Q: The target is the bacterial antitoxin HicB: MEKKVKYAAIYIKEPTGGYSVSVPSLPGCFSQGETLEEAKVNIAEAIESHLESLRADGEDVPAPEEELVSSITVSVPQPVTS

The starting design is an antibody Fv: VH: QVQLQESGPGLVKPSETLSLTCTVSGGSISIRSYAWGWIRQPPGKGLEWIGSIYPRGSTIYNPSLKSRVTISVDTSKNQFSLKMNSMTAADTAVYYCARIGIKYSKKPPPTWIWLFGYWGQGTLVTVSS VL: QSALTQPPSVSGAPGQRVAISCTGSSANGIARYGAHWYQQLPRTAPKLLIYGSDERSSGVPDRFSGSQSGTSASLVITGLQPEDEADYFCQSLDDNPNAGVFGTGTKVTVL

This is the structural model for those sequences.
């Protein structure tokens, strides 16, 4: 009955505490939370609101892209001395 | 047609907490395609977004104000509120509440944008010792 | 958080054309999200004029138009009328940090 769709979310720990959250496949969809668990709940609401704006305008929900996420370790280049 | 009205004290002493409420009429605060925001305007100056709230309580705050701002929603009263701690003279401003339309833009690159389509009349808050 | 930069004032005689620039300090703001424009008549709340850089809000005359190039946006008023005398603000989103952002404001004076 109800369609279930998954979106990748990117969490960044803020220097002042808490987390900011964005959804790469939904540009402009942002949220925040003081804990990671709160941020997960909050971004779910933000996503639903952004998808509802499409439904309210009679637009199709875009299919999420197939998203792959990994961590890549690299060496940071040394600054050149003047 | 949706209408918004700010209410709260017009005078706040330095270091105290501002508390404002926005009452929404002519529409439901629970409609999920909208968010609700607070914006302020110091006299003779520009607009500053303070923060926004989704109908079920998720918030986003201006990073420069985040440490002293709390926005909340009360769906049973069709209201949302602003609390701002540690007020100083620099916080003297007209405070507006607004409905934020979340709108999809198909123009490349496709994105969602925030449109502040409906505003309250504004309430002047003066911070005075 | 930085504001979007606008000229403080512009002026024109009735019937003339005026243009207002809006420039972001972040490459990801206006370039990704466009710019939206608000008119604020004296002692009133702002009113949405243009969204998505170039779309007119309902009821806005076609003498108001908007455009975008890269990280800059422009509002143009042709056929300037006395009732256009107001403050004009641009607005966008920024994603570093994630925020709503308003411009510094431009006063339009009709001579």
């Amino acid at each position: 009955m109800e369609k279930k769709v998954k979106y990748a979310a990117i969490y960044i720990k803020e220097p002042t505490g808490g987390y900011s959250v964005s959804v790469p496949s939904l540009p402009g969809c942002f949220s925040q939370g003081e804990t990671l668990e709160e941020a997960k709940v909050n971004i779910a609401e933000a996503i639903e609101s952004h998808l509802e704006s499409l439904r309210a305008d009679g637009e199709d929900v875009p299919a999420p892209e197939e998203e792959l996420v990994s961590s890549i370790t690299v060496s940071v280049p040394q600054p050149v001395t003047s | 047609q949706v209408q918004l009205q700010e209410s709260g004290p017009g005078l706040v002493k330095p270091s105290e907490t501002l508390s404002l409420t926005c009452t929404v009429s002519g529409g439901s605060i629970s409609i999920r395609s909208y968010a609700w925001g607070w914006i302020r305007q110091p006299p003779g100056k520009g607009l500053e977004w303070i923060g926004s709230i989704y109908p079920r309580g998720s918030t986003i705050y201006n990073p420069s104000l985040k440490s002293r701002v709390t926005i909340s929603v009360d769906t049973s009263k069709n209201q949302f509120s602003l609390k701002m701690n540690s007020m100083t003279a620099a916080d003297t401003a007209v405070y507006y509440c607004a409905r934020i339309g979340i709108k999809y833009s198909k123009k490349p690159p496709p994105t969602w944008i925030w449109l502040f389509g409906y505003w309250g009349q504004g309430t002047l808050v003066t911070v005075s010792s | 958080q930085s504001a979007l930069t606008q000229p403080p004032s512009v002026s024109g005689a009735p019937g003339q054309r005026v243009a207002i620039s809006c420039t972001g300090s972040s490459a990801n703001g206006i370039a990704r999200y466009g710019a939206h424009w608000y008119q604020q008549l004296p002692r009133t709340a702002p009113k949405l004029l243009i969204y998505g850089s170039d779309e007119r809000s309902s009821g806005v005359p076609d003498r108001f138009s908007g455009s975008q190039s890269g990280t800059s946006a422009s509002l143009v008023i042709t056929g300037l009328q006395p009732e256009d005398e107001a403050d004009y603000f641009c607005q966008s989103l920024d994603d570093n940090p994630n925020a709503g952002v308003f411009g510094t404001g431009t006063k339009v004076t009709v001579l």

How does it sit?

A: The structures and all effects on binding come from computer predictions, not measurements. Numbering runs sequentially along each chain, without an antibody scheme.

The heavy chain makes most of the contacts. Its CDR-H2 lies against a target helix around Asn42, Glu45 and Ser49, and beside the strand carrying Phe30 to Gln32. CDR-H3 covers target His50, Leu54 and the loop around Pro27. The light chain touches target Pro27, Gly28 and Phe30.

Q: What does the first trial, heavy T111L, do?

A: It ranks about level with the start and is not kept. In CDR-H3, Thr111 hydrogen bonds to the backbone of target Pro27. Leucine has no hydroxyl and rests against that proline instead. Heavy Trp112 gains contact with target Gly28 while light Tyr33 loses its hold on that loop, so the changes may cancel.

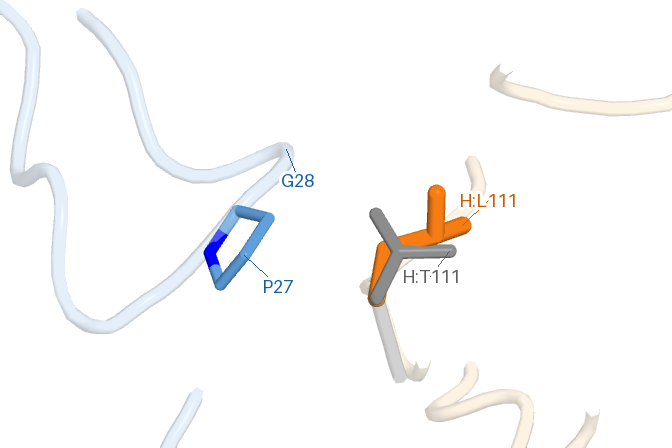
Heavy T111L near target Pro27 and Gly28, with the old side chain gray, the new one orange and target residues blue. The close-ups each come from a single predicted structure, whose polar contacts are dashed; a bond that most other predictions lack is treated as absent in the text.

Q: And heavy T59Q, in CDR-H2?

A: The ranking hardly moves, so threonine stays. Thr59 only grazes target Ser31, Gln32 and Asn42. Glutamine extends toward target Glu38 but makes no firm contact either, and heavy Ile60 slips off target Ser31.

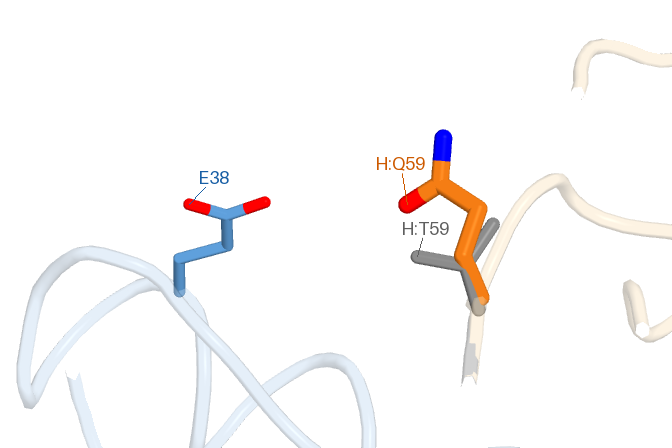
Heavy T59Q with target Glu38.

Q: What about heavy S33Y?

A: It scores on a par with the start and is set aside. Ser33, in CDR-H1, lies against target Glu52 and Ser53. Tyrosine keeps both and reaches target Ala56, so the ring fits but brings no evident benefit.

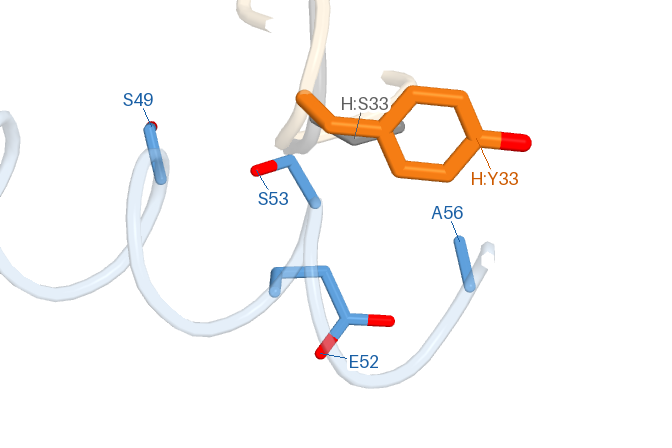
Heavy S33Y with target Ser49, Glu52, Ser53 and Ala56.

Q: How does heavy Y61L fare?

A: Much the same as the start, which remains the working design. This CDR-H2 residue hydrogen bonds to target Gln32 through its own backbone. Leucine does so equally, which probably explains why the ring is dispensable.

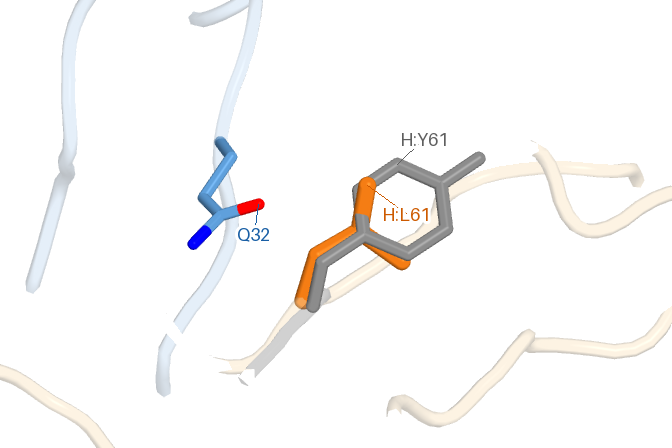
Heavy Y61L with target Gln32.

Q: What happens with heavy G57P?

A: It ranks far worse and is dropped. Gly57, in CDR-H2, only brushes target Glu45, yet with proline the complex cannot be placed reliably. Glycine takes little room and allows backbone angles that proline forbids, so crowding or a distorted loop is plausible.

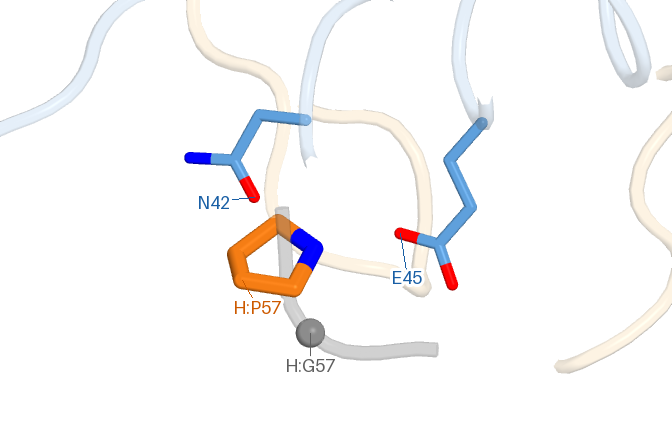
Heavy G57P with target Asn42 and Glu45.

Q: And heavy T59S?

A: The score is essentially unchanged, and the mutation is not kept. Serine, like threonine, only skims target Ser31 and Gln32, and it no longer approaches Asn42. Light Tyr33 picks up target Phe30, to no clear effect.

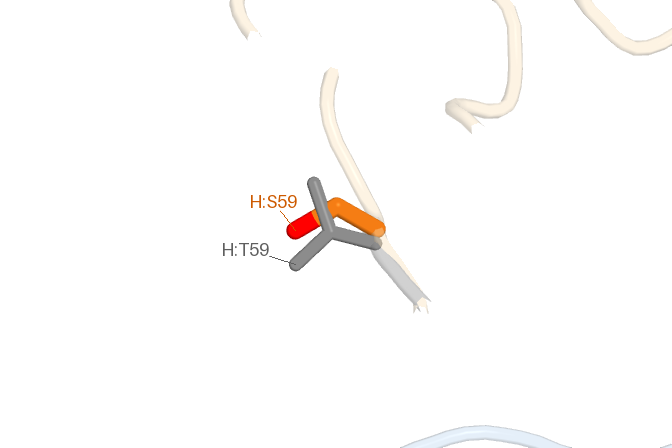
Heavy T59S, with no target residue close enough to be drawn.

Q: What does heavy S58I do?

A: It scores below the start and is discarded. Ser58, in CDR-H2, hydrogen bonds to target Asn42 and Glu45. Isoleucine still touches both but forms none of those bonds, and heavy Tyr54 loses contact with Glu45. A bulky nonpolar group seems ill suited to this polar stretch of helix.

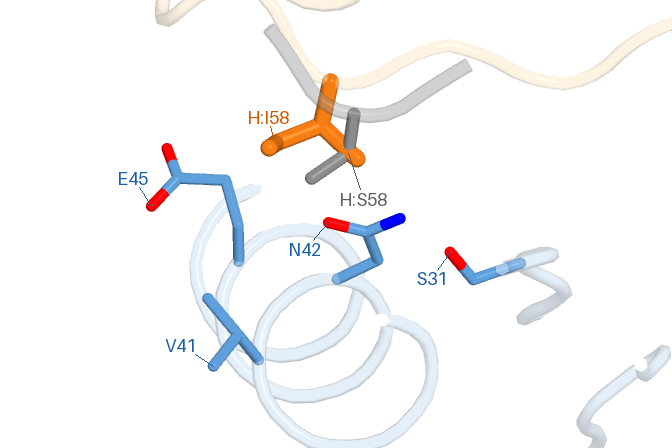
Heavy S58I with target Ser31, Val41, Asn42 and Glu45.

Q: What about heavy Y54N?

A: It ranks far worse, so tyrosine stays. This CDR-H2 ring spreads over target Glu45, Ala46, Ser49 and His50. Asparagine yields no trustworthy arrangement of the complex, perhaps because it is too small to cover that surface.

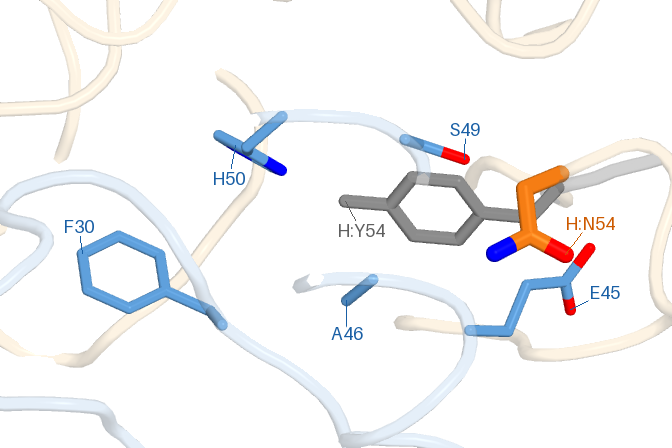
Heavy Y54N laid onto the earlier design's pose, with target Phe30, Glu45, Ala46, Ser49 and His50.

Q: How does heavy I102H fare?

A: It scores above the start and becomes the working design. Ile102, in CDR-H3, sits against target His50 and bonds to Ser53 through its own backbone. Histidine keeps both and adds a hydrogen bond to target Ser49, suggesting that a polar ring suits these polar neighbors. Other contacts shift too: heavy Trp112 gains target Gly28 but loses its bond to the His50 backbone, heavy Tyr54 leaves His50, and heavy Arg32 leaves target Glu52.

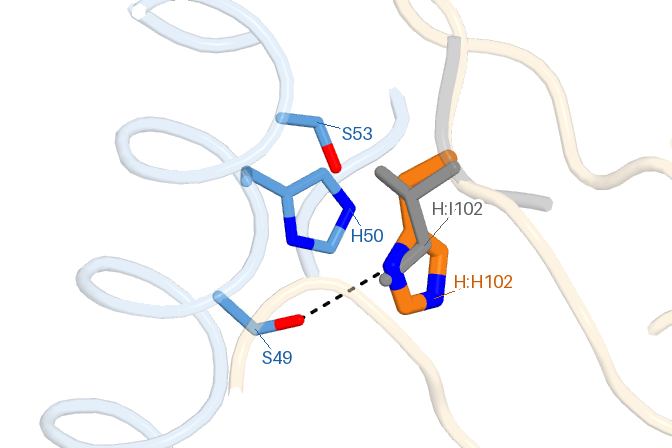
Heavy I102H with target Ser49, His50 and Ser53.

Q: And heavy W112F on top of that?

A: It ranks better than the working design and is carried forward. Trp112, in CDR-H3, nestles among target Leu26, Pro27, Gly28, His50 and Leu54. Phenylalanine keeps these contacts apart from the packing against Pro27, which heavy Thr111 takes up, and the backbone-to-backbone bond with Pro27 survives. The smaller ring may fit this largely nonpolar patch more easily, though the contacts alone do not explain the gain.

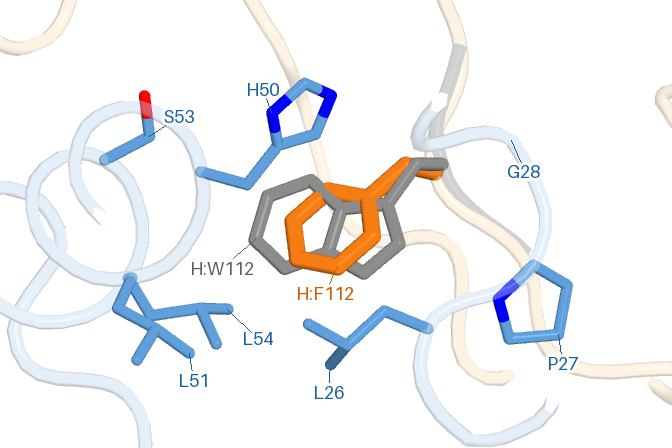
Heavy W112F with target Leu26, Pro27, Gly28, His50 and Leu54.

Q: What does heavy Y61R do?

A: It scores about even with the working design and is left out. Arginine retains the backbone bond to target Gln32, adds a side-chain bond to it, and forms a salt bridge with target Glu34. Such pairs may gain little if they merely replace bonds to water.

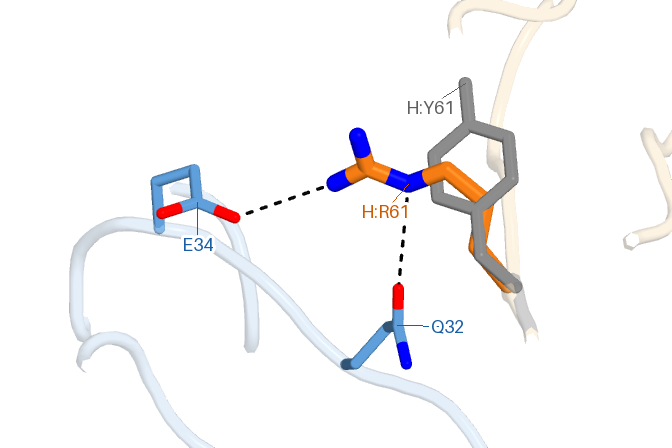
Heavy Y61R with target Gln32 and Glu34.

Q: What about heavy G57I?

A: It falls far below the working design and is dropped. Where glycine sits lightly beside target Glu45, isoleucine leaves the placement of the complex uncertain. As with proline, the likely cause is too little room or a backbone shape that needs glycine.

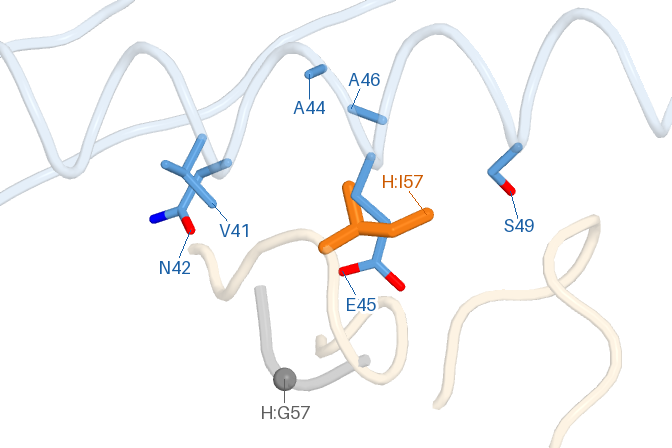
Heavy G57I laid onto the earlier design's pose, with target Val41, Asn42, Glu45, Ala46 and Ser49.

Q: And heavy Y54H?

A: It ranks worse and is not kept. Histidine still lies against target Glu45 and Ala46, but trades tyrosine's packing against Ser49 for a hydrogen bond. Heavy His102 also bonds to Ser49 here, while heavy Ser58 loses its bond to target Asn42 and heavy Thr111 its packing against Pro27. The smaller ring seems only a partial substitute.

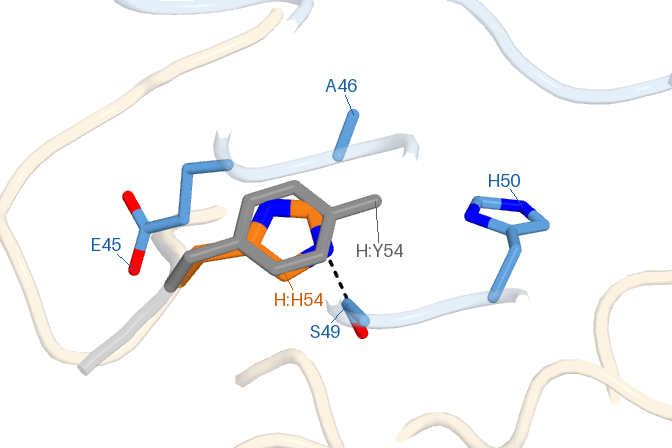
Heavy Y54H with target Glu45, Ala46, Ser49 and His50.

Q: What happens with heavy Y54E?

A: It scores far below the working design and is discarded. No dependable pose emerges. Glutamate removes the ring that covers target Glu45, Ala46 and Ser49, and its charge may also be repelled by Glu45.

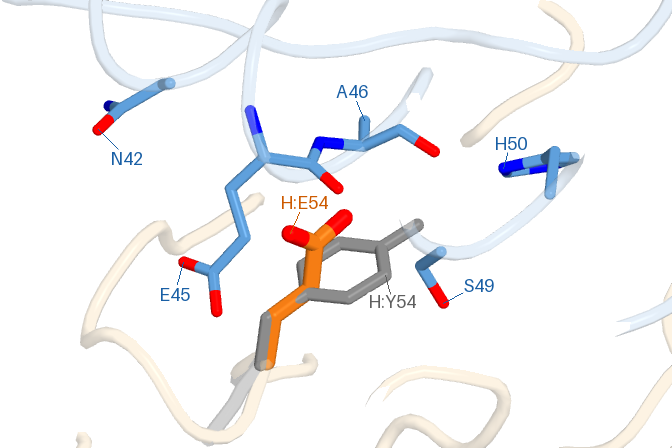
Heavy Y54E laid onto the earlier design's pose, with target Asn42, Glu45, Ala46, Ser49 and His50.

Q: How does heavy T59Y fare?

A: It ranks better and joins the working design. Where threonine only grazed the target, tyrosine lies against Gln32 and Glu38 and hydrogen bonds to Glu38. Its backbone also bonds to target Ser31 and the Gln32 backbone. Heavy Tyr54 regains target His50 with a hydrogen bond, and heavy Gly57 bonds to Glu45, though heavy Ser58 gives up side-chain bonds to Asn42 and Glu45. A long, rigid ring apparently bridges strand and helix as glutamine and serine did not in the starting design.

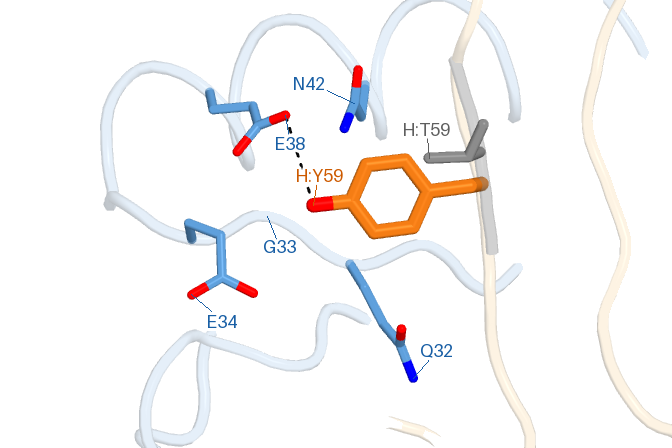
Heavy T59Y with target Gln32, Gly33, Glu34, Glu38 and Asn42.

Q: Which design is best overall?

A: Heavy T59Y+I102H+W112F, which ranks far better than the start and has a confidently predicted interface.

Its sequence is: VH: QVQLQESGPGLVKPSETLSLTCTVSGGSISIRSYAWGWIRQPPGKGLEWIGSIYPRGSYIYNPSLKSRVTISVDTSKNQFSLKMNSMTAADTAVYYCARIGHKYSKKPPPTFIWLFGYWGQGTLVTVSS VL: QSALTQPPSVSGAPGQRVAISCTGSSANGIARYGAHWYQQLPRTAPKLLIYGSDERSSGVPDRFSGSQSGTSASLVITGLQPEDEADYFCQSLDDNPNAGVFGTGTKVTVL

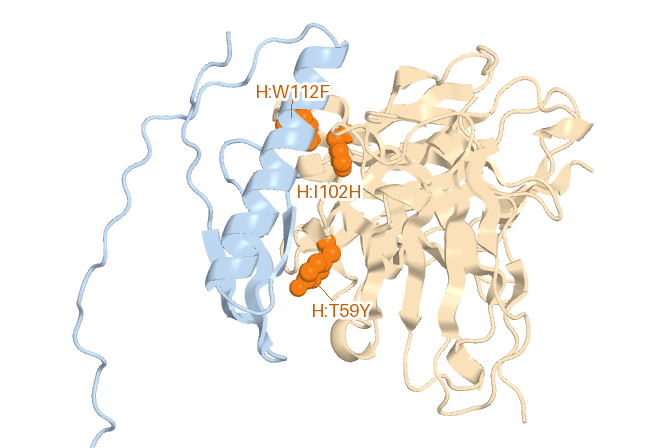
The final complex, with the target pale blue, the binder pale orange and the side chains that differ from the start as orange spheres.

Q: What does this target want from a binder?

A: The predictions favor a close fit of heavy CDR-H2 to the helix and neighboring strand: tyrosine at 54 over target Glu45 to His50, glycine at 57, a small polar residue at 58, and tyrosine at 59 reaching target Gln32 and Glu38. Heavy Arg56 pairs with target Glu45 and Glu48, but is untested.

In CDR-H3 they favor histidine at 102 beside target His50, although its bond to Ser49 is absent from the final model, and phenylalanine at 112 against target Leu26 and Leu54. Heavy positions 33, 61 and 111 tolerate the replacements tried, and the extra contacts there bring no predicted gain.

They disfavor smaller or acidic side chains at heavy 54, proline or bulk at 57, and a bulky nonpolar residue at 58.